# Redesigning a nanobody against a putative pre-16S rRNA nuclease

The starting design is a 123-residue nanobody that meets a putative pre-16S rRNA nuclease from Candidatus Falkowbacteria mainly through CDR3. Every structure and outcome here is computed rather than measured.

Target (possibly a single domain): MNYLGIDWGQSKIGFALGTSEMKISSPILILSYKNLSELAKSIQKLIDDEKIDELIIGQPKTLAGEENLHKNFEEFLNWIKQFGKLVHLEDERMSTKYAESMKKEFKGYKKVGDDDIAAAAILQSYFERL

Starting nanobody: QVQLVESGGGLVQAGGSLRLSCAASGATISDYGMTWFRQAPGKEREFVAAVNADGSSTTYLPSVKGRFTISRDNAKNTVYLQMSSLKPEDTAVYYCGGSLADIIRSERYAAYWGQGTQVTVSS

Numbering is sequential along each chain, not by an antibody scheme. CDR3 lies along a target strand, with binder Asp102 and Ile103 making backbone hydrogen bonds to target Ile30, and binder Arg105 to target Ile28. Binder Asp102, Arg105 and Arg108 form salt bridges with target Lys12, Asp116 and Glu50, respectively, while binder Tyr109 rests on target Ile28, Leu29 and Leu46. Framework Pro62 and Lys65 touch a separate target stretch, residues 106 to 109.

## Step 1: D102Y

With D102Y in CDR3, the binder is predicted to bind far better. It gives up the salt bridge to target Lys12 and a hydrogen bond to Ser32, but keeps the backbone bond to Ile30, and the ring packs against target Lys12, Ile30, Leu31, Ser32 and Val112. Binder Ser106 also gains a backbone bond to target Ile28. Broader packing and longer strand pairing probably outweigh an exposed charge pair. This becomes the running best.

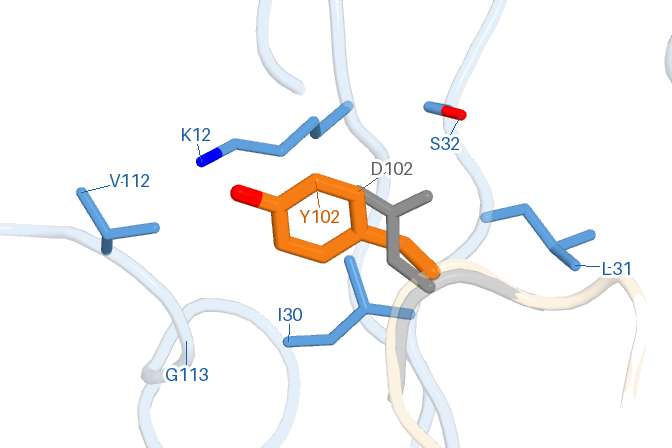
D102Y beside target Lys12, Ile30, Leu31 and Ser32, with the old side chain gray, the new one orange and target residues blue. Here and below, any dashes link polar atoms that lie close in one sampled model; only those that persist from model to model count as bonds in the text.

## Step 2: S99G

S99G yields a binder expected to grip far less firmly than the running best, with no reliable pose. Ser99, in CDR3, has no persistent target contact, so the effect is presumably indirect, perhaps through loop shape.

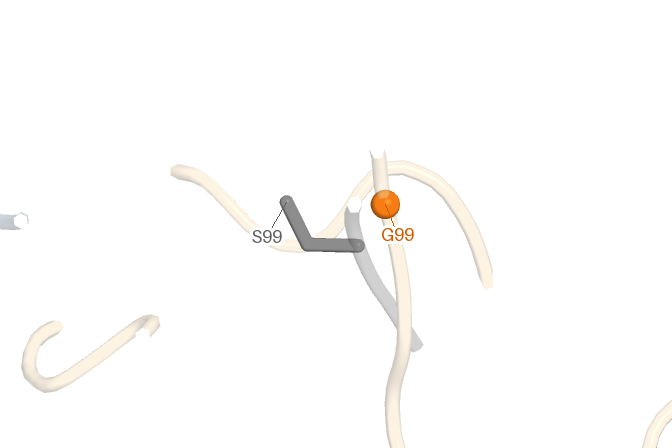
S99G, with no target residue near enough to draw.

## Step 3: Y102F, I103V

After Y102F and I103V, the modelled hold is far looser and the pose uncertain. These remove only a hydroxyl and a methyl group, but both residues pack on target Ile30, and either change could be responsible.

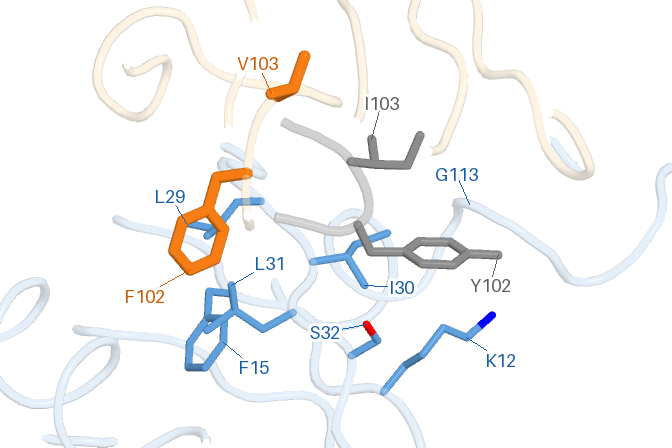
Y102F and I103V on the earlier pose, near target Lys12, Ile30 and Ser32.

## Step 4: S57T, I103N, R108P, Y109R

The predicted outcome of S57T in CDR2 with I103N, R108P and Y109R is a large loss, without a dependable pose. Two hydrophobic residues turn polar, and proline cannot replace arginine's salt bridge to target Glu50. Their separate costs are unknown.

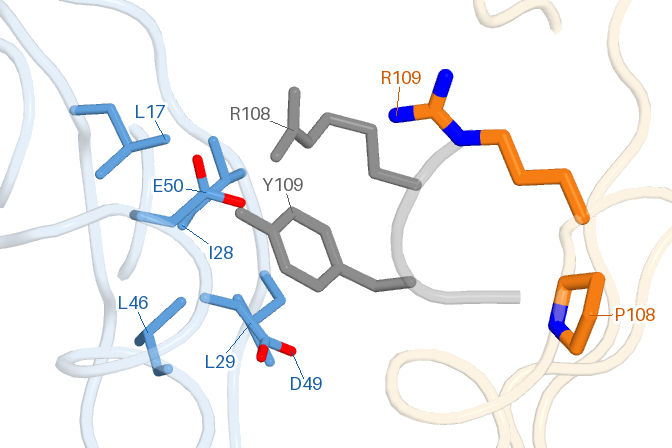
Y109R and R108P on the earlier pose, near target Leu29, Leu46 and Glu50.

## Step 5: I103W, R105M

The computed verdict on I103W with R105M is strongly detrimental, and no clear pose emerges. Tryptophan may fit poorly against target Ile30, while methionine lacks the charge that pairs with target Asp116.

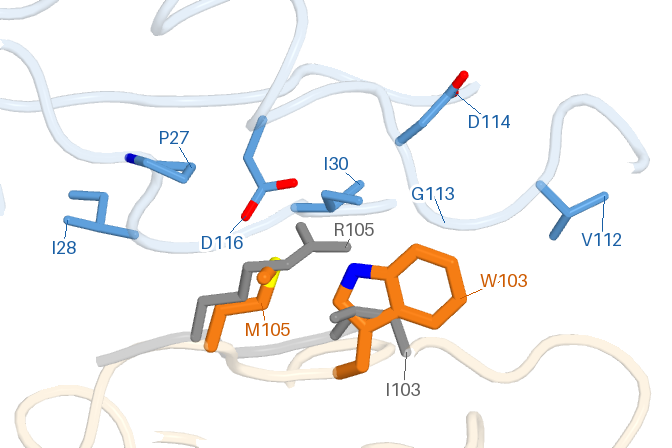
R105M and I103W on the earlier pose, near target Ile28, Ile30 and Asp116.

## Step 6: T58K

As for T58K in CDR2, predicted binding ends up worse. Threonine and lysine both merely graze target Val112, so the contacts leave this unexplained.

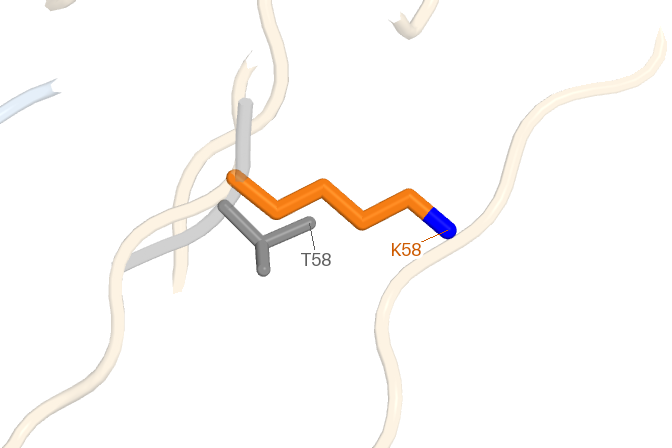
T58K, with no target residue within drawing range.

## Step 7: N52S, I103D, R105L, Y109F

N52S in CDR2, with I103D, R105L and Y109F, gives a far weaker modelled grip in a different pose. Binder Ser52 reaches target Ile117, and Phe109 still packs on target Ile28, Leu29 and Leu46. Positions 103 and 105, however, lose their lasting contacts, backbone bonds included, which plausibly accounts for the decline.

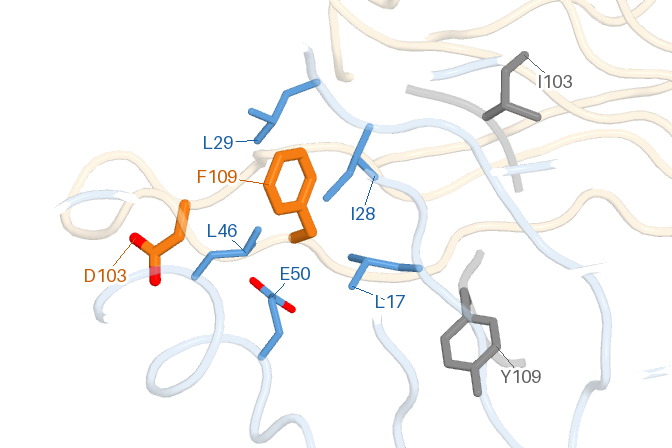
Y109F and I103D near target Ile28, Leu29 and Leu46, with the old binder laid onto the new pose.

## Step 8: I103H

After I103H, the binder is predicted to hold far more loosely and has no trustworthy pose. This isolates position 103. Histidine can still offer backbone hydrogen bonds, so the likely problem is a polar ring replacing the aliphatic side chain against target Ile30.

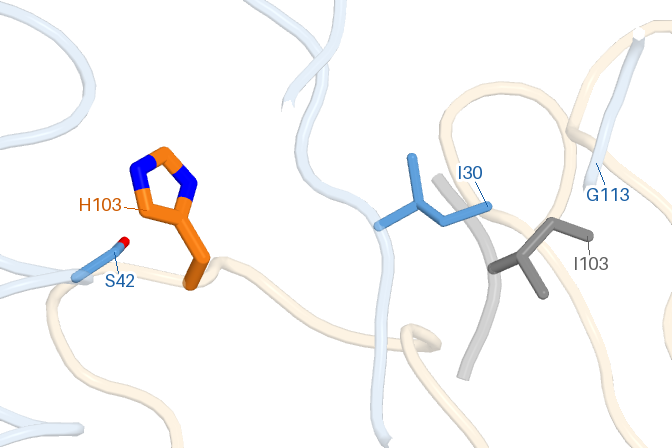
I103H on the earlier pose, near target Ile30 and Ser42.

## Step 9: S56K, T59G, R108L, Y109G

For S56K and T59G in CDR2, with R108L and Y109G, the computed outcome is a large loss. The pose shifts, and neither CDR2 position holds a contact. Binder Leu108 packs on target Ser42 and Lys45 instead of pairing with Glu50, and Gly109 only brushes target Ile28. Losing the tyrosine's packing probably contributes.

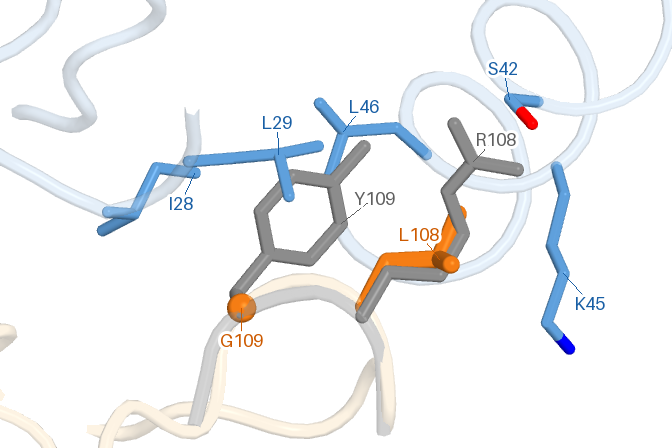
Y109G and R108L near target Ile28, Lys45 and Leu46, with the old binder laid onto the new pose.

## Step 10: Y102N, I103E, R105I, S106Y

Y102N, I103E, R105I and S106Y together prove very detrimental in the prediction, leaving the pose unresolved. All four residues that pair with the target strand change at once, including a charge introduced beside hydrophobic target Ile30.

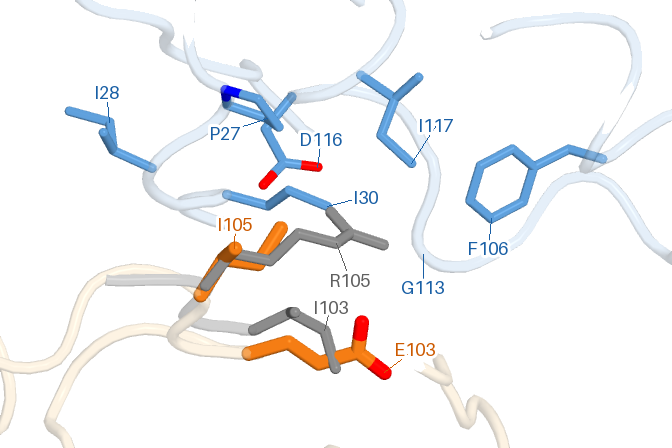
R105I and I103E on the earlier pose, near target Ile28, Ile30 and Asp116.

## Step 11: G33A, S99G

With G33A in CDR1 and S99G, predicted binding ends up better, and both are carried forward. Neither position makes a sustained target contact, before or after. Since S99G alone fares badly, Ala33 appears to compensate, perhaps by filling space within the nanobody or restraining its loops. G33A is not tested alone.

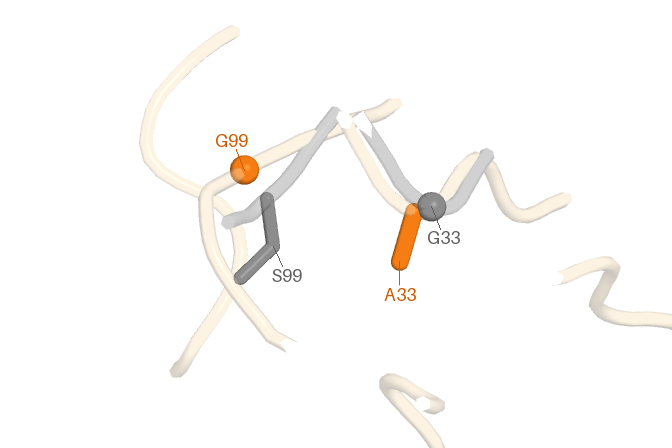
G33A and S99G, with no target residue close enough to show.

## Step 12: R105M, S106V

R105M with S106V yields a far weaker expected grip than the new running best, and no settled pose. Both positions pair with the backbone of target Ile28. Methionine again removes the charge facing target Asp116, though the bulkier valine may share the blame.

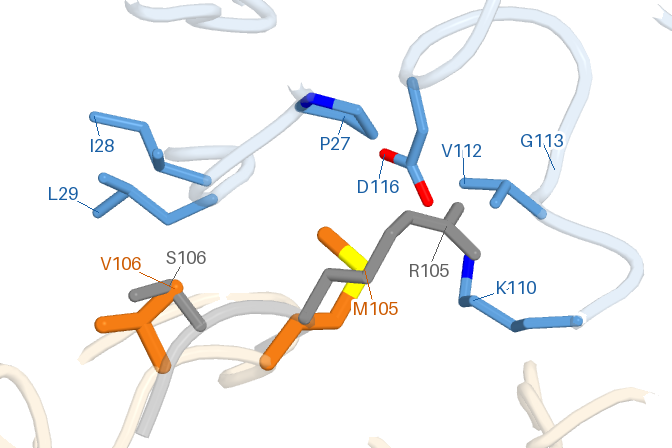
R105M and S106V near target Pro27, Ile28 and Asp116.

## Step 13: S57H, R105L, R108L, Y109L

After S57H, R105L, R108L and Y109L, the computed hold is much looser, with no convincing pose. Leucines can form neither the salt bridges to target Asp116 and Glu50 nor the tyrosine's hydrogen bond to Glu50, suggesting that hydrophobicity alone is insufficient here.

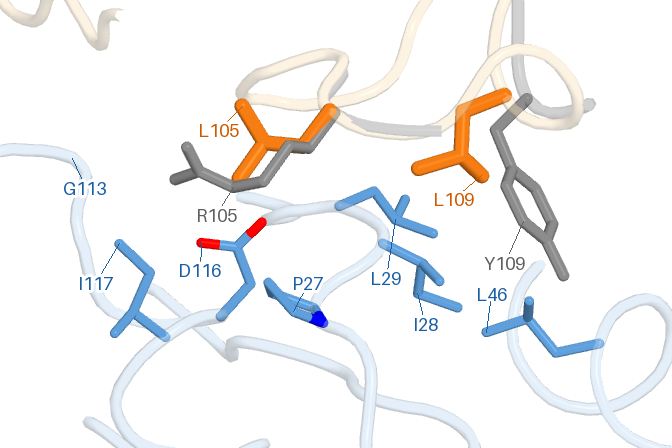
R105L and Y109L on the earlier pose, near target Ile28, Leu46 and Asp116.

## Step 14: S106L

The modelled outcome of S106L is a large loss. Leucine keeps both the backbone bond and the packing with target Ile28, so the contacts do not explain it. Serine's small size or its hydroxyl may suit the loop's conformation.

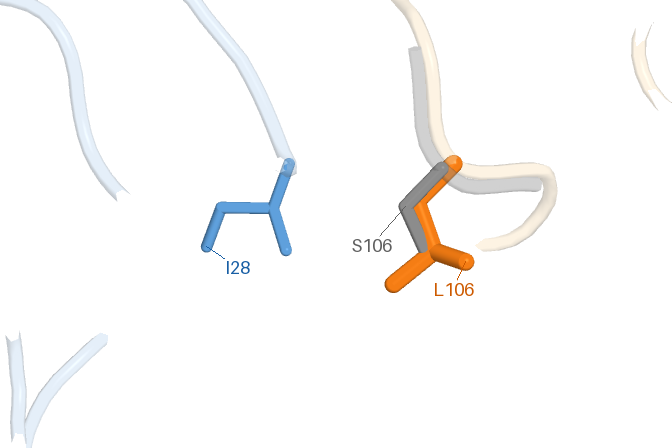
S106L beside target Ile28.

## Step 15: A53W, Y102D, I104T, S106Y

The prediction for A53W in CDR2 with Y102D, I104T and S106Y is sharply unfavorable, and the pose is uncertain. Ala53 has no regular target contact and Ile104 only skims target Ile28. Undoing step 1 and enlarging position 106 are the likelier causes, though neither is isolated here.

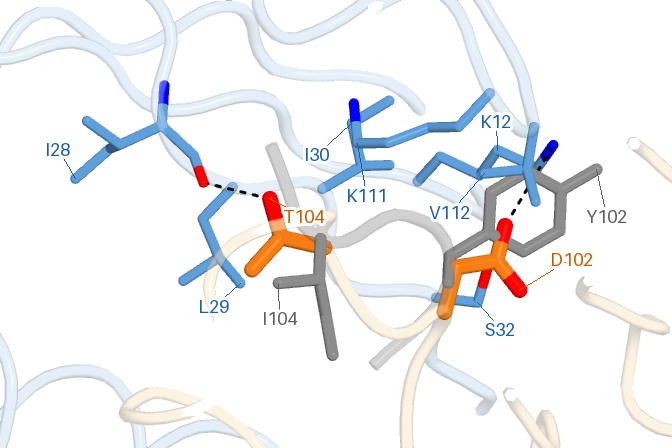
Y102D and I104T near target Lys12, Ile28 and Ile30.

## Step 16: L100D, E107D, A110V, A111K

As for L100D, E107D, A110V and A111K, all in CDR3, the binder is predicted to bind better, and all four are kept. Position 100 only grazes target Leu31 before and after, and the others make no lasting contact. In this design binder Arg105 also pairs with target Asp114, hinting at a loop adjustment, but no single substitution can be credited.

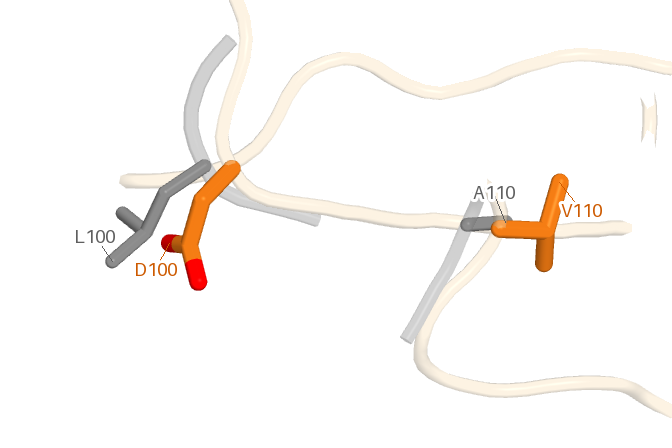
L100D and A110V, with no target residue near enough to appear.

## Step 17: Y109S

Y109S yields a far weaker predicted grip than the running best, without a reliable pose. Serine retains a hydroxyl, but is presumably too short to reach target Glu50 or cover target Ile28, Leu29 and Leu46 as the tyrosine does.

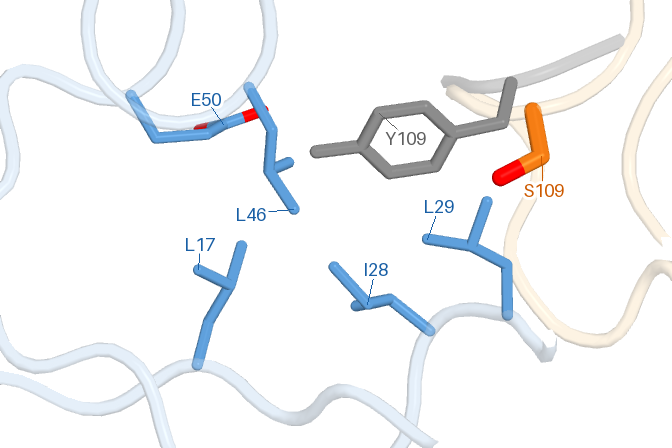
Y109S on the earlier pose, near target Ile28, Leu29, Leu46 and Glu50.

## Step 18: Y102A, R105S, R108K, Y109W

After Y102A, R105S, R108K and Y109W, the expected hold is far looser and the placement unclear. Positions 108 and 109 keep their general character, but the binder sheds the ring at 102 and the charge facing target Asp114 and Asp116, which probably matters.

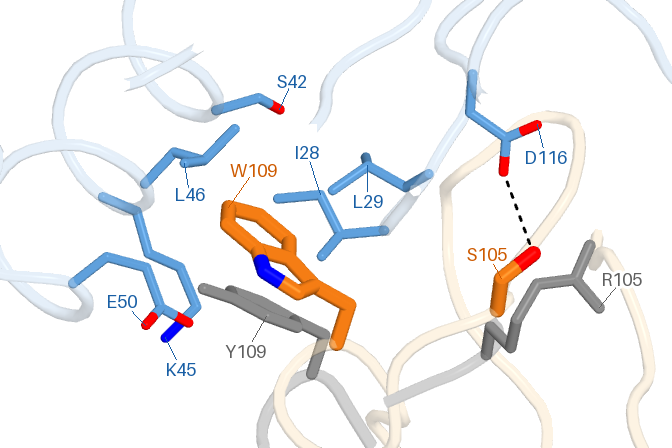
R105S and Y109W near target Ile28, Leu46, Glu50 and Asp116.

## What this target wants

The best design comes from step 16 and carries G33A, S99G, L100D, D102Y, E107D, A110V and A111K. It is predicted to bind far better than the start, with a confidently modelled interface.

Final nanobody: QVQLVESGGGLVQAGGSLRLSCAASGATISDYAMTWFRQAPGKEREFVAAVNADGSSTTYLPSVKGRFTISRDNAKNTVYLQMSSLKPEDTAVYYCGGGDAYIIRSDRYVKYWGQGTQVTVSS

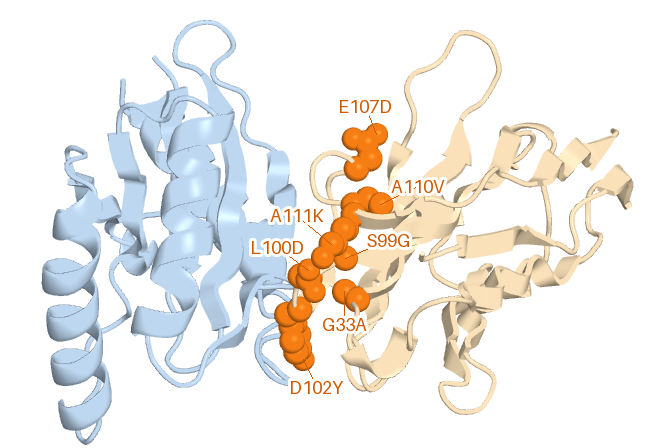
The final complex, with the target pale blue, the binder pale orange and side chains that differ from the start as orange spheres.

The predictions favor a CDR3 that pairs its backbone with the target strand, through binder positions 102 and 103 at Ile30 and positions 105 and 106 at Ile28. Single substitutions support tyrosine at 102 for broad packing, aliphatic isoleucine at 103, a small serine at 106, and tyrosine at 109 to cover target Ile28, Leu29 and Leu46 while hydrogen bonding to Glu50.

They also favor arginine at 105, facing target Asp114 and Asp116, and at 108, facing target Glu50, although neither is changed alone. Binder Thr59 adds a hydrogen bond to target Asp114.

The models argue against polar or bulky replacements at 103, enlarging 106, shrinking 109 and neutralizing the arginines. Positions with little direct contact can raise predicted affinity, but context matters: Gly99 is favored only alongside Ala33.